Mutating a helical minibinder against Buchnera aphidicola flavodoxin

The binder covered a patch of Buchnera aphidicola flavodoxin with a tryptophan and neighboring tyrosines at one end, a threonine among acidic residues in the middle, and a pair of helical leucines at the other end.

Target sequence: MNKIGIFYGSDTGNTEKSAYLICEKLKIKKNCVFDISQNSVKKIRNYDILFFGVSTWYYGELQTDWEEWLLLLKKISFKNKIIALFGCGDQEDYSEYFCDSLGILYNFFSKKKVNFVGKWPIKKYHFEASKALLHNSYFCGLPLDFDRQPELTKIRISLWVSQVLTEIQKLKILFQK

Starting binder: QNYSLEDYTGAKTVAEHKAVVKLLRRKVEEAHAAGSPALSNLESILAIQKERFAAKIIEVANQ

In silico complex, binder last:
Amino acid sequence: MNKIGIFYGSDTGNTEKSAYLICEKLKIKKNCVFDISQNSVKKIRNYDILFFGVSTWYYGELQTDWEEWLLLLKKISFKNKIIALFGCGDQEDYSEYFCDSLGILYNFFSKKKVNFVGKWPIKKYHFEASKALLHNSYFCGLPLDFDRQPELTKIRISLWVSQVLTEIQKLKILFQK
Amino acid sequence: QNYSLEDYTGAKTVAEHKAVVKLLRRKVEEAHAAGSPALSNLESILAIQKERFAAKIIEVANQ
């Protein structure tokens, strides 16, 4: 079963808004969108494709509900899960730590034999450093900046969801061989 | 304004510890934006409360 679930940790609500915009573009039911502060980590077992949303607190710190979840997830298997990461940051006020929480999640799940989708180019972002960089050209997931580039949020989500769906389909073909 | 550890020692559950950490993060953010001399003290208290939060999560998970 190829069920999609969206799980987010949000402080100011921007990551929550992003989760519901992604849900709308994916054309899935809102009952597949979960606030991790209000849900058990065991809910993850019901889904094959996991969208994880995370905000970055200033100085690059992981969002508080995700701090709890990562401790609880250490001993849980994610073998063959497909993971797409998205998250909010401020590229101007925290330009040395831009969306670092994406990188923290990426590093954690990299140890779990998962399939990542949804890496995103650094084009049109203006930052000094980020733990979310895979290399100089790509983030490990979708960074969103509601404070500095609010006009780009919806188009970034739309293009990213289309890309992620294509990548998922390619993975399904590979798994079938 | 100085903040003391005693102001934040009443948490007993994972949820209460998490609420304390979230509150302190907001206070640190406000102090940073205001250029407040309380920032360093709040950051120190936050670091301690994050350790207590993590310890409580582990304690409950091992029960």
């Amino acid at each position: 079963m190829n069920k999609i679930g969206i799980f987010y940790g949000s402080d100011t609500g921007n990551t929550e808004k992003s989760a519901y915009l992604i849900c709308e573009k994916l054309k899935i039911k809102k009952n597949c969108v979960f606030d991790i502060s209000q849900n058990s980590v065991k809910k993850i077992r019901n889904y094959d494709i996991l969208f994880f949303g995370v905000s970055t607190w200033y100085y690059g710190e992981l969002q508080t509900d995700w701090e709890e979840w990562l401790l609880l997830l250490k001993k849980i298997s994610f073998k063959n899960k497909i993971i797409a990461l998205f998250g909010c940051g401020d590229q101007e006020d925290y330009s040395e730590y831009f969306c670092d929480s994406l990188g923290i999640l990426y590093n954690f799940f990299s140890k779990k034999k998962v399939n990542f989708v949804g890496k995103w180019p650094i084009k049109k972002y203006h930052f000094e450093a980020s733990k979310a960089l895979l290399h100089n050209s790509y983030f490990c997931g979708l960074p969103l900046d509601f404070d500095r580039q609010p006009e780009l949020t919806k188009i970034r989500i739309s293009l990213w969801v289309s890309q992620v769906l294509t990548e998922i389909q390619k993975l399904k073909i590979l798994f079938q061989k | 304004q100085n903040y003391s550890l005693e102001d934040y020692t009443g948490a007993k559950t994972v949820a209460e510890h998490k609420a304390v950490v979230k509150l302190l993060r907001r206070k640190v953010e406000e102090a940073h934006a205001a250029g407040s001399p309380a920032l360093s003290n709040l950051e120190s208290i936050l670091a301690i409360q994050k350790e207590r939060f993590a310890a409580k999560i582990i304690e409950v998970a091992n029960q």

Every structure and binding outcome described here came from computation, not experiment.

In the starting design, which was the first lead, the binder's first helix set Lys18, Val21, Lys22 and Arg25 around the target's Thr64, and Val28 and His32 against its Tyr58. The second helix contributed Glu43, Leu46, Lys50, Phe53 and Ile57. Each mutant was made from the current lead and replaced it only if predicted to be better.

With V28M, H32Y, K50R and A61I, the predicted interface became weaker. Binder Arg50 kept the salt bridges to target Glu61 and Glu67, and Ile61 reached the target's leucines. However, Tyr32 lacked histidine's hydrogen bond to target Tyr59, and binder positions 28 and 46 lost contact with target Trp57. These losses may have outweighed the gains, though no single mutation could be blamed.

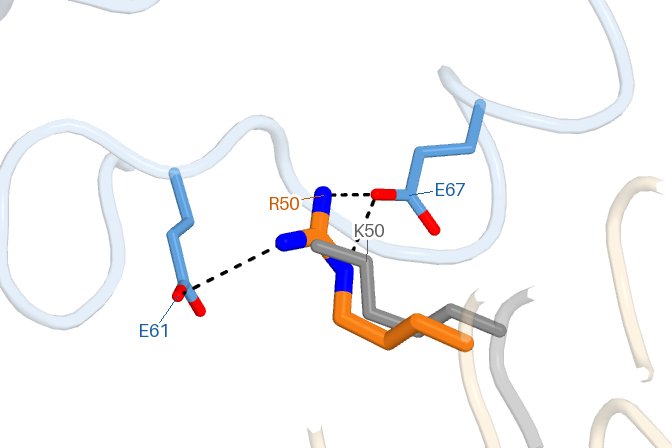
K50R beside target Glu61 and Glu67, with the old side chain gray, the new one orange and target residues blue. Throughout, dashed lines are the polar contacts of just the one model drawn; only those that persist from model to model count as bonds in the text.

Against the current lead, K18Y was predicted to bind far more weakly. Binder Lys18 had rested on target Thr64 and formed salt bridges with Asp65 and Glu68, and the mutant could not be placed reliably. A neutral ring was probably a poor substitute for a flexible positive side chain between those acids.

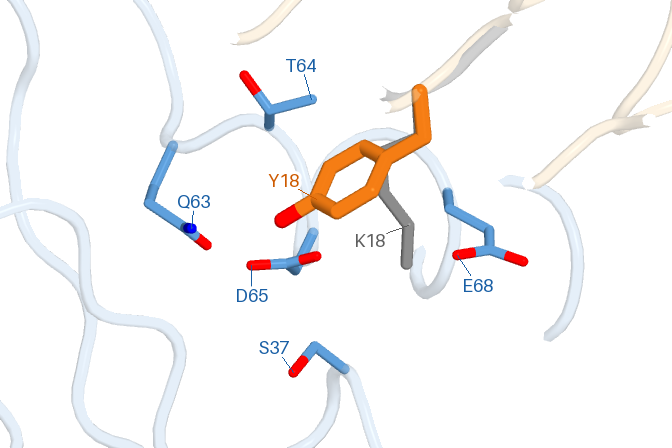
K18Y overlaid on the earlier pose, near target Thr64, Asp65 and Glu68.

N2D, V28I, E29K and H32K gave what was expected to be a poorer binder than the current lead. The new side chains at 28, 29 and 32 all touched target Tyr58, while loop position 2 made no lasting contact. Again the hydrogen bond to target Tyr59 disappeared, as did packing on Trp57 by binder positions 28 and 46, which may explain the decline.

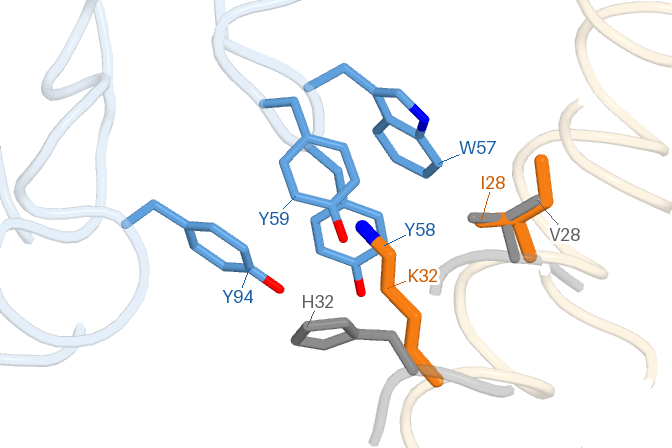
H32K and V28I with target Trp57, Tyr58, Tyr59 and Tyr94.

Under F53R, the modelled interface weakened. Binder Phe53 had lain against target Thr64 and Glu68, whereas arginine formed salt bridges with Glu67 and Glu68. Meanwhile, binder Val21 left target Thr64, and binder Lys22 lost its bridge to Asp65. The added charge suited an acidic surface, but apparently came at the expense of the first helix's fit.

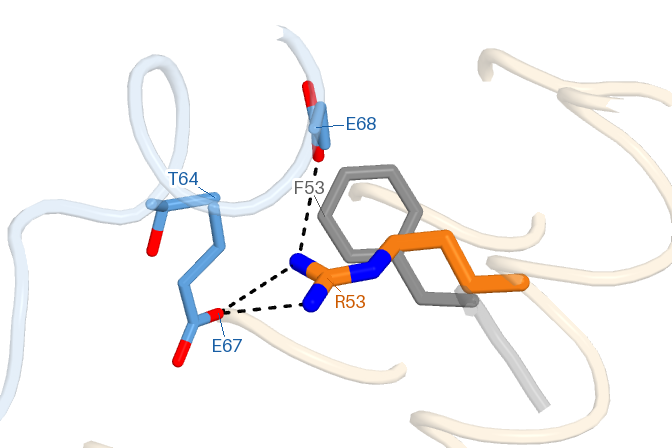
F53R with target Thr64, Glu67 and Glu68.

Compared with the current lead, the mutant carrying K18N, K22T, H32Y and F53T was computed to be far weaker. No dependable binding arrangement emerged. It lacked both lysines that had paired with target Asp65, along with the ring beside Thr64, and shorter neutral replacements plausibly left that central region poorly covered.

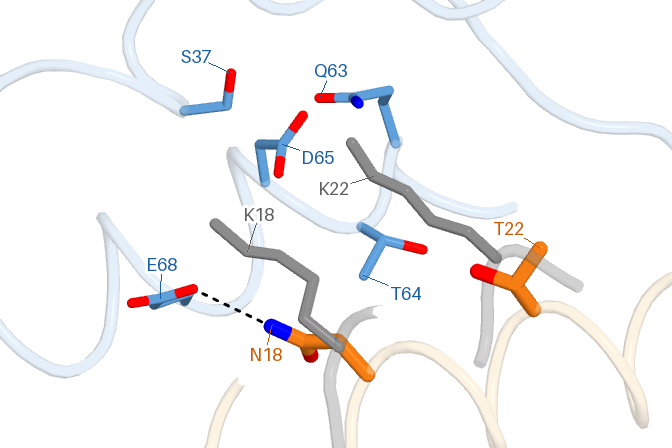
K18N and K22T with target Thr64, Asp65 and Glu68.

V28L and A54Y made a better binder by prediction, and both were carried forward. Binder Ala54 had only grazed target Leu71, but tyrosine reached from the second helix to pack against Leu71 and Glu67 and hydrogen bond to the latter. Binder Leu28 kept target Tyr58, although positions 28 and 46 lost Trp57 and binder Lys50 lost its bridge to Glu67. Tyrosine's ring and hydroxyl suit such a mixed surface, but its effect was not tested alone.

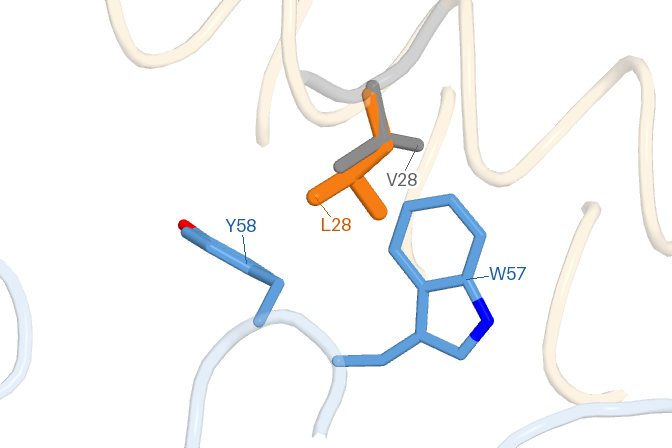
V28L with target Trp57 and Tyr58.

With F53V, the predicted interface became far weaker. Valine kept binder position 53 hydrophobic, yet the mutant found no convincing placement. Taken with the arginine result, this suggested that phenylalanine's broad, flat ring mattered for covering target Thr64 and Glu68.

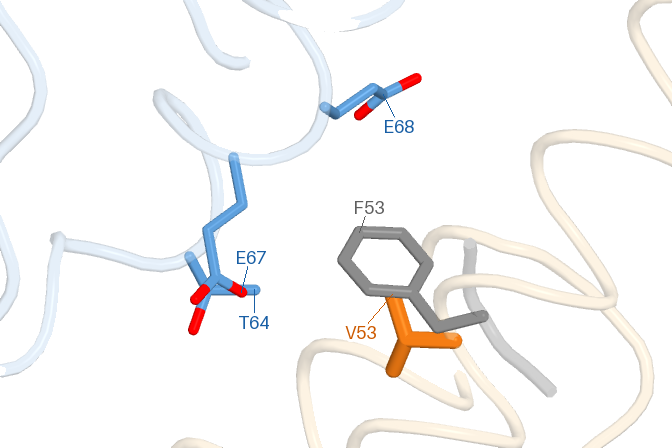
F53V with target Thr64, Glu67 and Glu68.

Relative to the current lead, K22S, R25K, L39V and I57N gave far weaker predicted binding. The complex was too uncertain to read contacts from. Serine removed a charge facing target Asp65, and asparagine put a polar group where binder Ile57 had met target Leu71 and Leu72. Either could have hurt, but the mutations could not be separated.

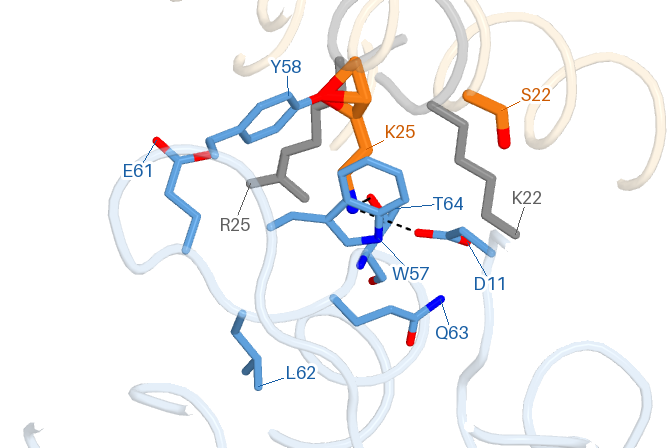
R25K and K22S with target Trp57, Glu61, Leu62 and Thr64.

R25K alone yielded a binder expected to be better, and it became the current lead. Lysine kept arginine's packing on target Trp57, hydrogen bond to Thr64 and salt bridge to Glu67, while giving up Glu61 and the Leu62 backbone. Binder Glu29 gained a hydrogen bond to target Trp57, and binder Leu46 returned to that ring. The slimmer cation perhaps let its neighbors settle closer, a benefit invisible in the preceding combination.

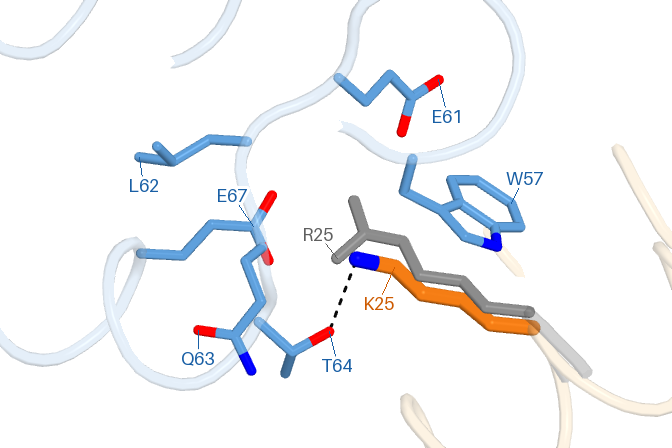
R25K with target Trp57, Glu61, Leu62, Thr64 and Glu67.

Under K25V, the computed interface grew weaker. Valine still touched target Trp57 but could supply neither the hydrogen bond to Thr64 nor the salt bridge to Glu67, and binder Glu29 lost its hydrogen bond too. Position 25 seemed to need lysine's charged tip as well as its hydrocarbon stem.

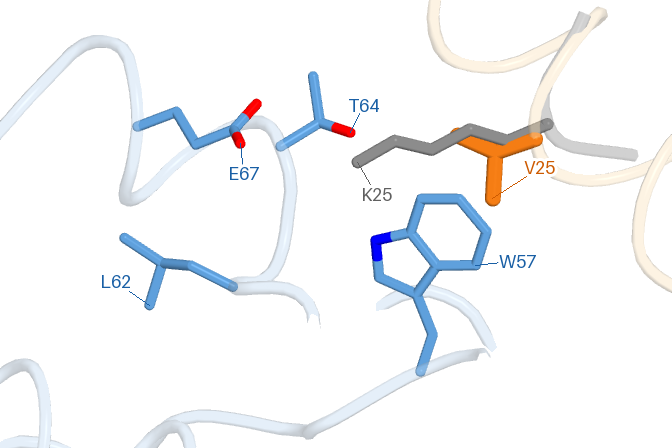
K25V with target Trp57, Leu62, Thr64 and Glu67.

Set against the current lead, L28H was predicted to be far weaker. Binder Leu28 by then touched both target Trp57 and Tyr58, as did histidine, but the binder shifted. Its Lys25 traded target Glu67 for Glu61, and its Glu29 came away from Trp57. A polar ring here may have disturbed the wider fit despite keeping the same partners.

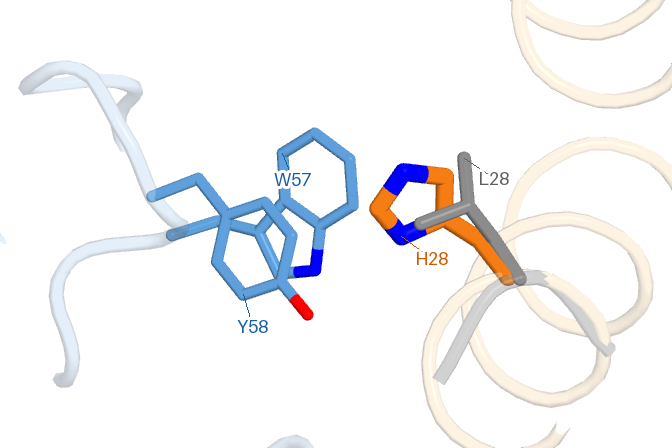
L28H with target Trp57 and Tyr58, the old binder overlaid on the new pose.

L28V, E29L, S40A and I57V produced a binder predicted to be better, and all were kept in the new lead. Binder Leu29 exchanged glutamate's hydrogen bond for packing across both target Trp57 and Tyr58, and binder Lys25 gained a hydrogen bond to the target's Leu62 backbone. The two valines kept their predecessors' partners, while position 40 stayed out of steady contact. Nonpolar cover for the aromatic rings was a plausible cause, though no mutant isolated it.

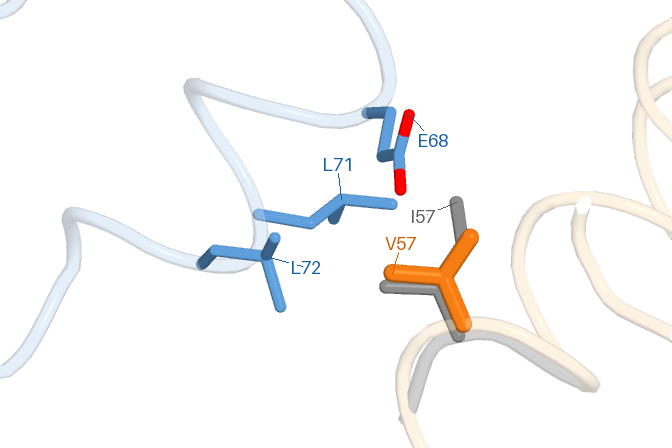
I57V with target Glu68, Leu71 and Leu72.

With K18L, K22R, L29F and H32V, the modelled interface became far weaker. There was no trustworthy complex to inspect. Arginine preserved the charge at binder position 22, but leucine could not pair with target Asp65 and Glu68, nor could valine's side chain hydrogen bond to Tyr59. The first helix probably lost polar anchors at both ends.

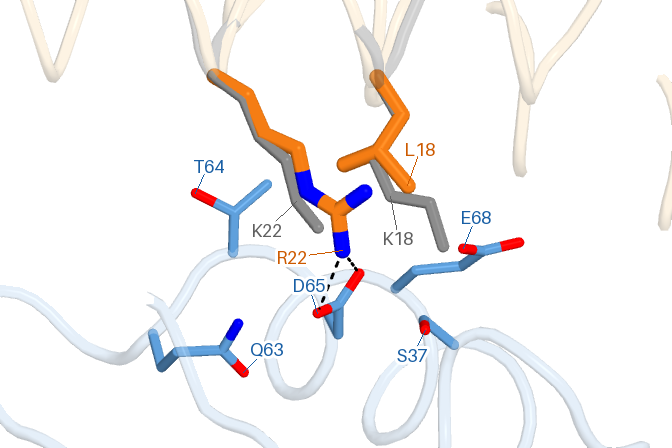
K18L and K22R with target Thr64, Asp65 and Glu68.

Next to the current lead, K18Y with H32V was computed to bind far more weakly. As with K18Y alone, the binder's placement was uncertain. Losing the salt bridges to target Asp65 and Glu68 may have been enough, so the added cost of removing binder His32 remained unknown.

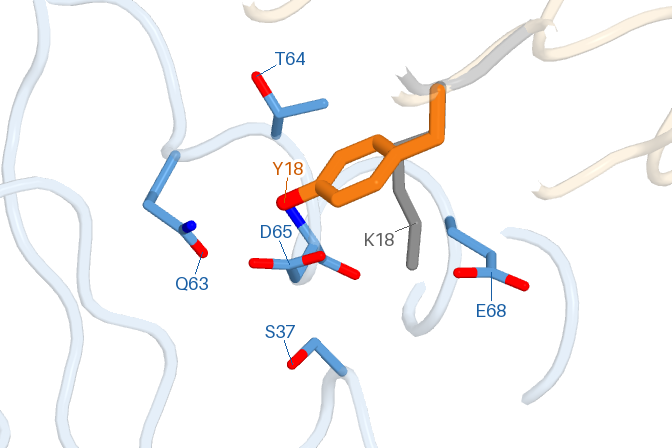
K18Y superimposed on the earlier pose, with target Thr64, Asp65 and Glu68.

K22H, K25L, K50L and A61M made what was expected to be a far poorer binder. No reliable pose was found. The replaced lysines had between them paired with target Asp65, Glu67 and Glu61, and any packing that methionine might add near target Leu72 was presumably small compensation for that lost charge.

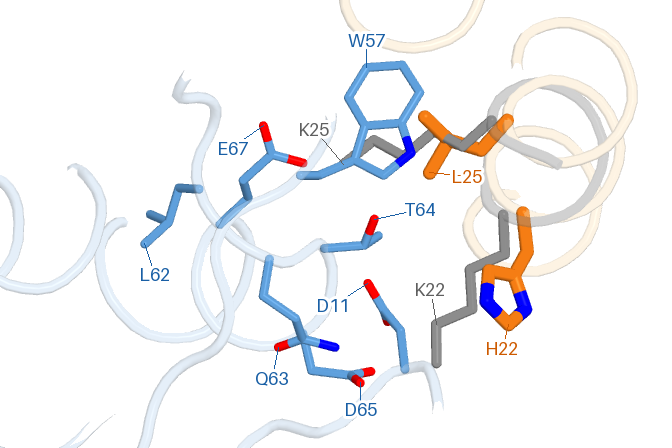
K25L and K22H overlaid on the earlier pose, near target Trp57, Thr64, Asp65 and Glu67.

Under V57Y, the predicted interface weakened greatly. Both isoleucine and valine at binder position 57 had fitted against target Glu68, Leu71 and Leu72, whereas tyrosine left the binder without a credible placement. The likeliest reading was that this site had too little room for a large ring.

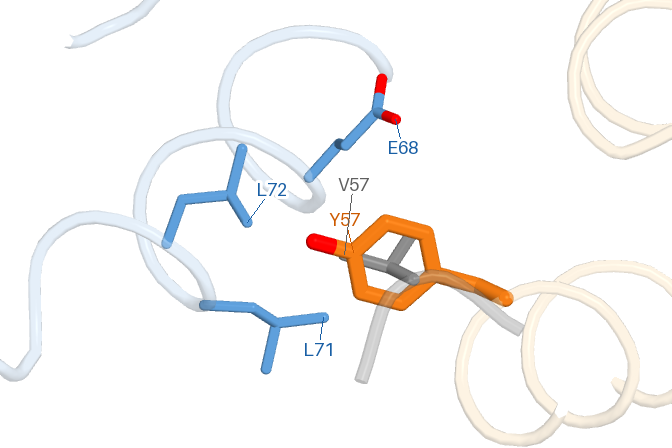
V57Y with target Glu68, Leu71 and Leu72.

Compared with the current lead, K22V and V28M gave weaker predicted binding. Binder Val22 still touched target Thr64 but could not form the salt bridge to Asp65. Met28 made no stable contact, and the binder's Glu43 and Leu46 lost their holds on target Tyr58 and Trp57, respectively. Both mutations may have contributed.

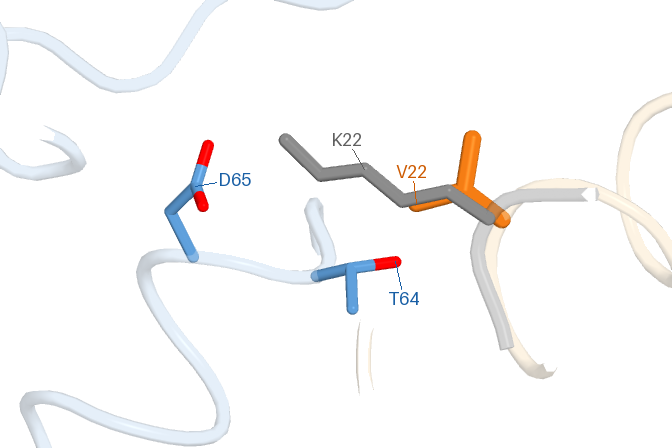
K22V with target Thr64 and Asp65.

K25W, V28M, L39F and Y54H resulted in a binder modelled as far poorer. Binder Trp25 lay against target Trp57 and Tyr58 but lacked lysine's bonds to Leu62, Thr64 and Glu67. Binder His54 kept target Leu71 and lost Glu67. Although binder Phe39 reached the target's tyrosines and Lys22 gained a bridge to target Asp11, these additions apparently could not replace the central polar contacts.

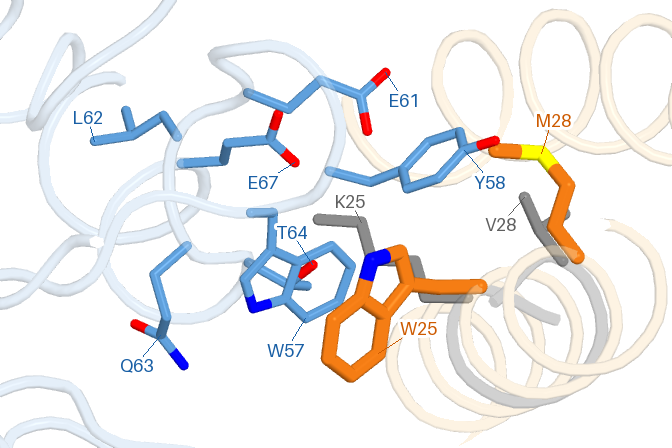
K25W and V28M with target Trp57, Tyr58, Leu62, Thr64 and Glu67.

With K18A, L39A, Y54F and V57F, the computed interface became far weaker. The mutant could not be positioned with any certainty. It lacked the charge of binder Lys18 and the hydroxyl that had bonded to target Glu67, and it again put a bulky ring at binder position 57. Any of these could have been responsible.

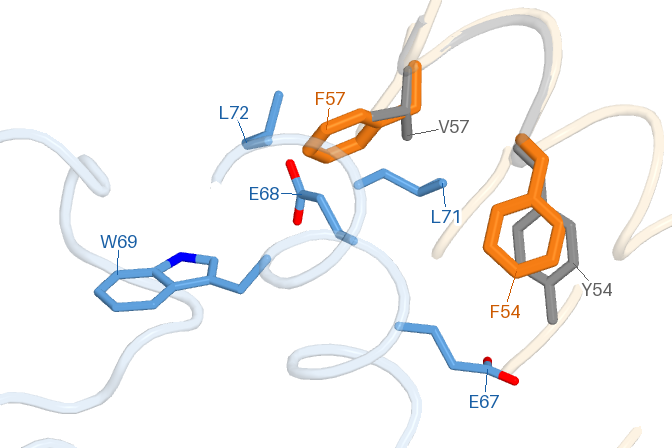
V57F and Y54F overlaid on the earlier pose, near target Glu67, Glu68, Leu71 and Leu72.

The best design overall was the lead established by L28V, E29L, S40A and I57V. It differed from the start by R25K, E29L, S40A, A54Y and I57V, position 28 having returned to valine. Its interface was modelled with confidence and was predicted to be far better than the starting one.

Final binder: QNYSLEDYTGAKTVAEHKAVVKLLKRKVLEAHAAGSPALANLESILAIQKERFYAKVIEVANQ

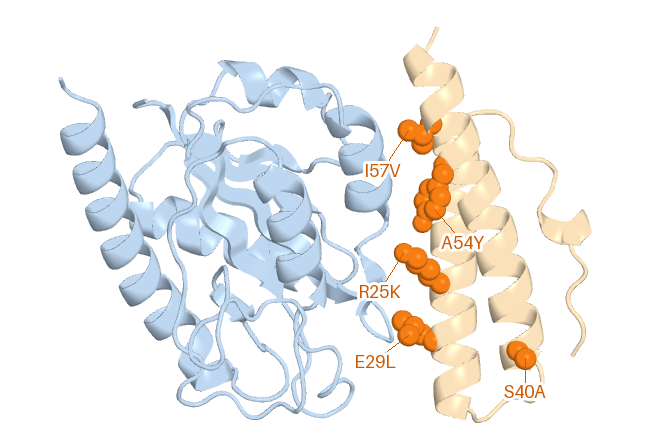
The whole final complex, with the target pale blue, the binder pale orange and side chains that differ from the start as orange spheres.

Over the target's acidic middle, the predictions favored lysines at binder positions 18, 22, 25 and 50, with Val21 and Phe53 against target Thr64. The clearest evidence came from single mutations: tyrosine did far worse than lysine at 18, lysine surpassed both arginine and valine at 25, and neither arginine nor valine could stand in for Phe53. Support for Lys22 and Lys50 rested on their contacts and on combined mutations.

At the aromatic end, the favored design covered target Trp57 and Tyr58 with modest aliphatic side chains at binder positions 28, 29 and 46, while binder His32 and Glu43 supplied hydrogen bonds to the tyrosines. At the leucine end, it used binder Tyr54 to span target Glu67 and Leu71, with a compact branched residue at binder position 57. The changes to avoid, by these predictions, were stripping away the central positive charges, shrinking Phe53, and putting histidine at binder position 28 or an aromatic ring at 57. Methionine at 28 and replacements of His32 also appeared only in mutants predicted to be poorer, though always alongside other mutations.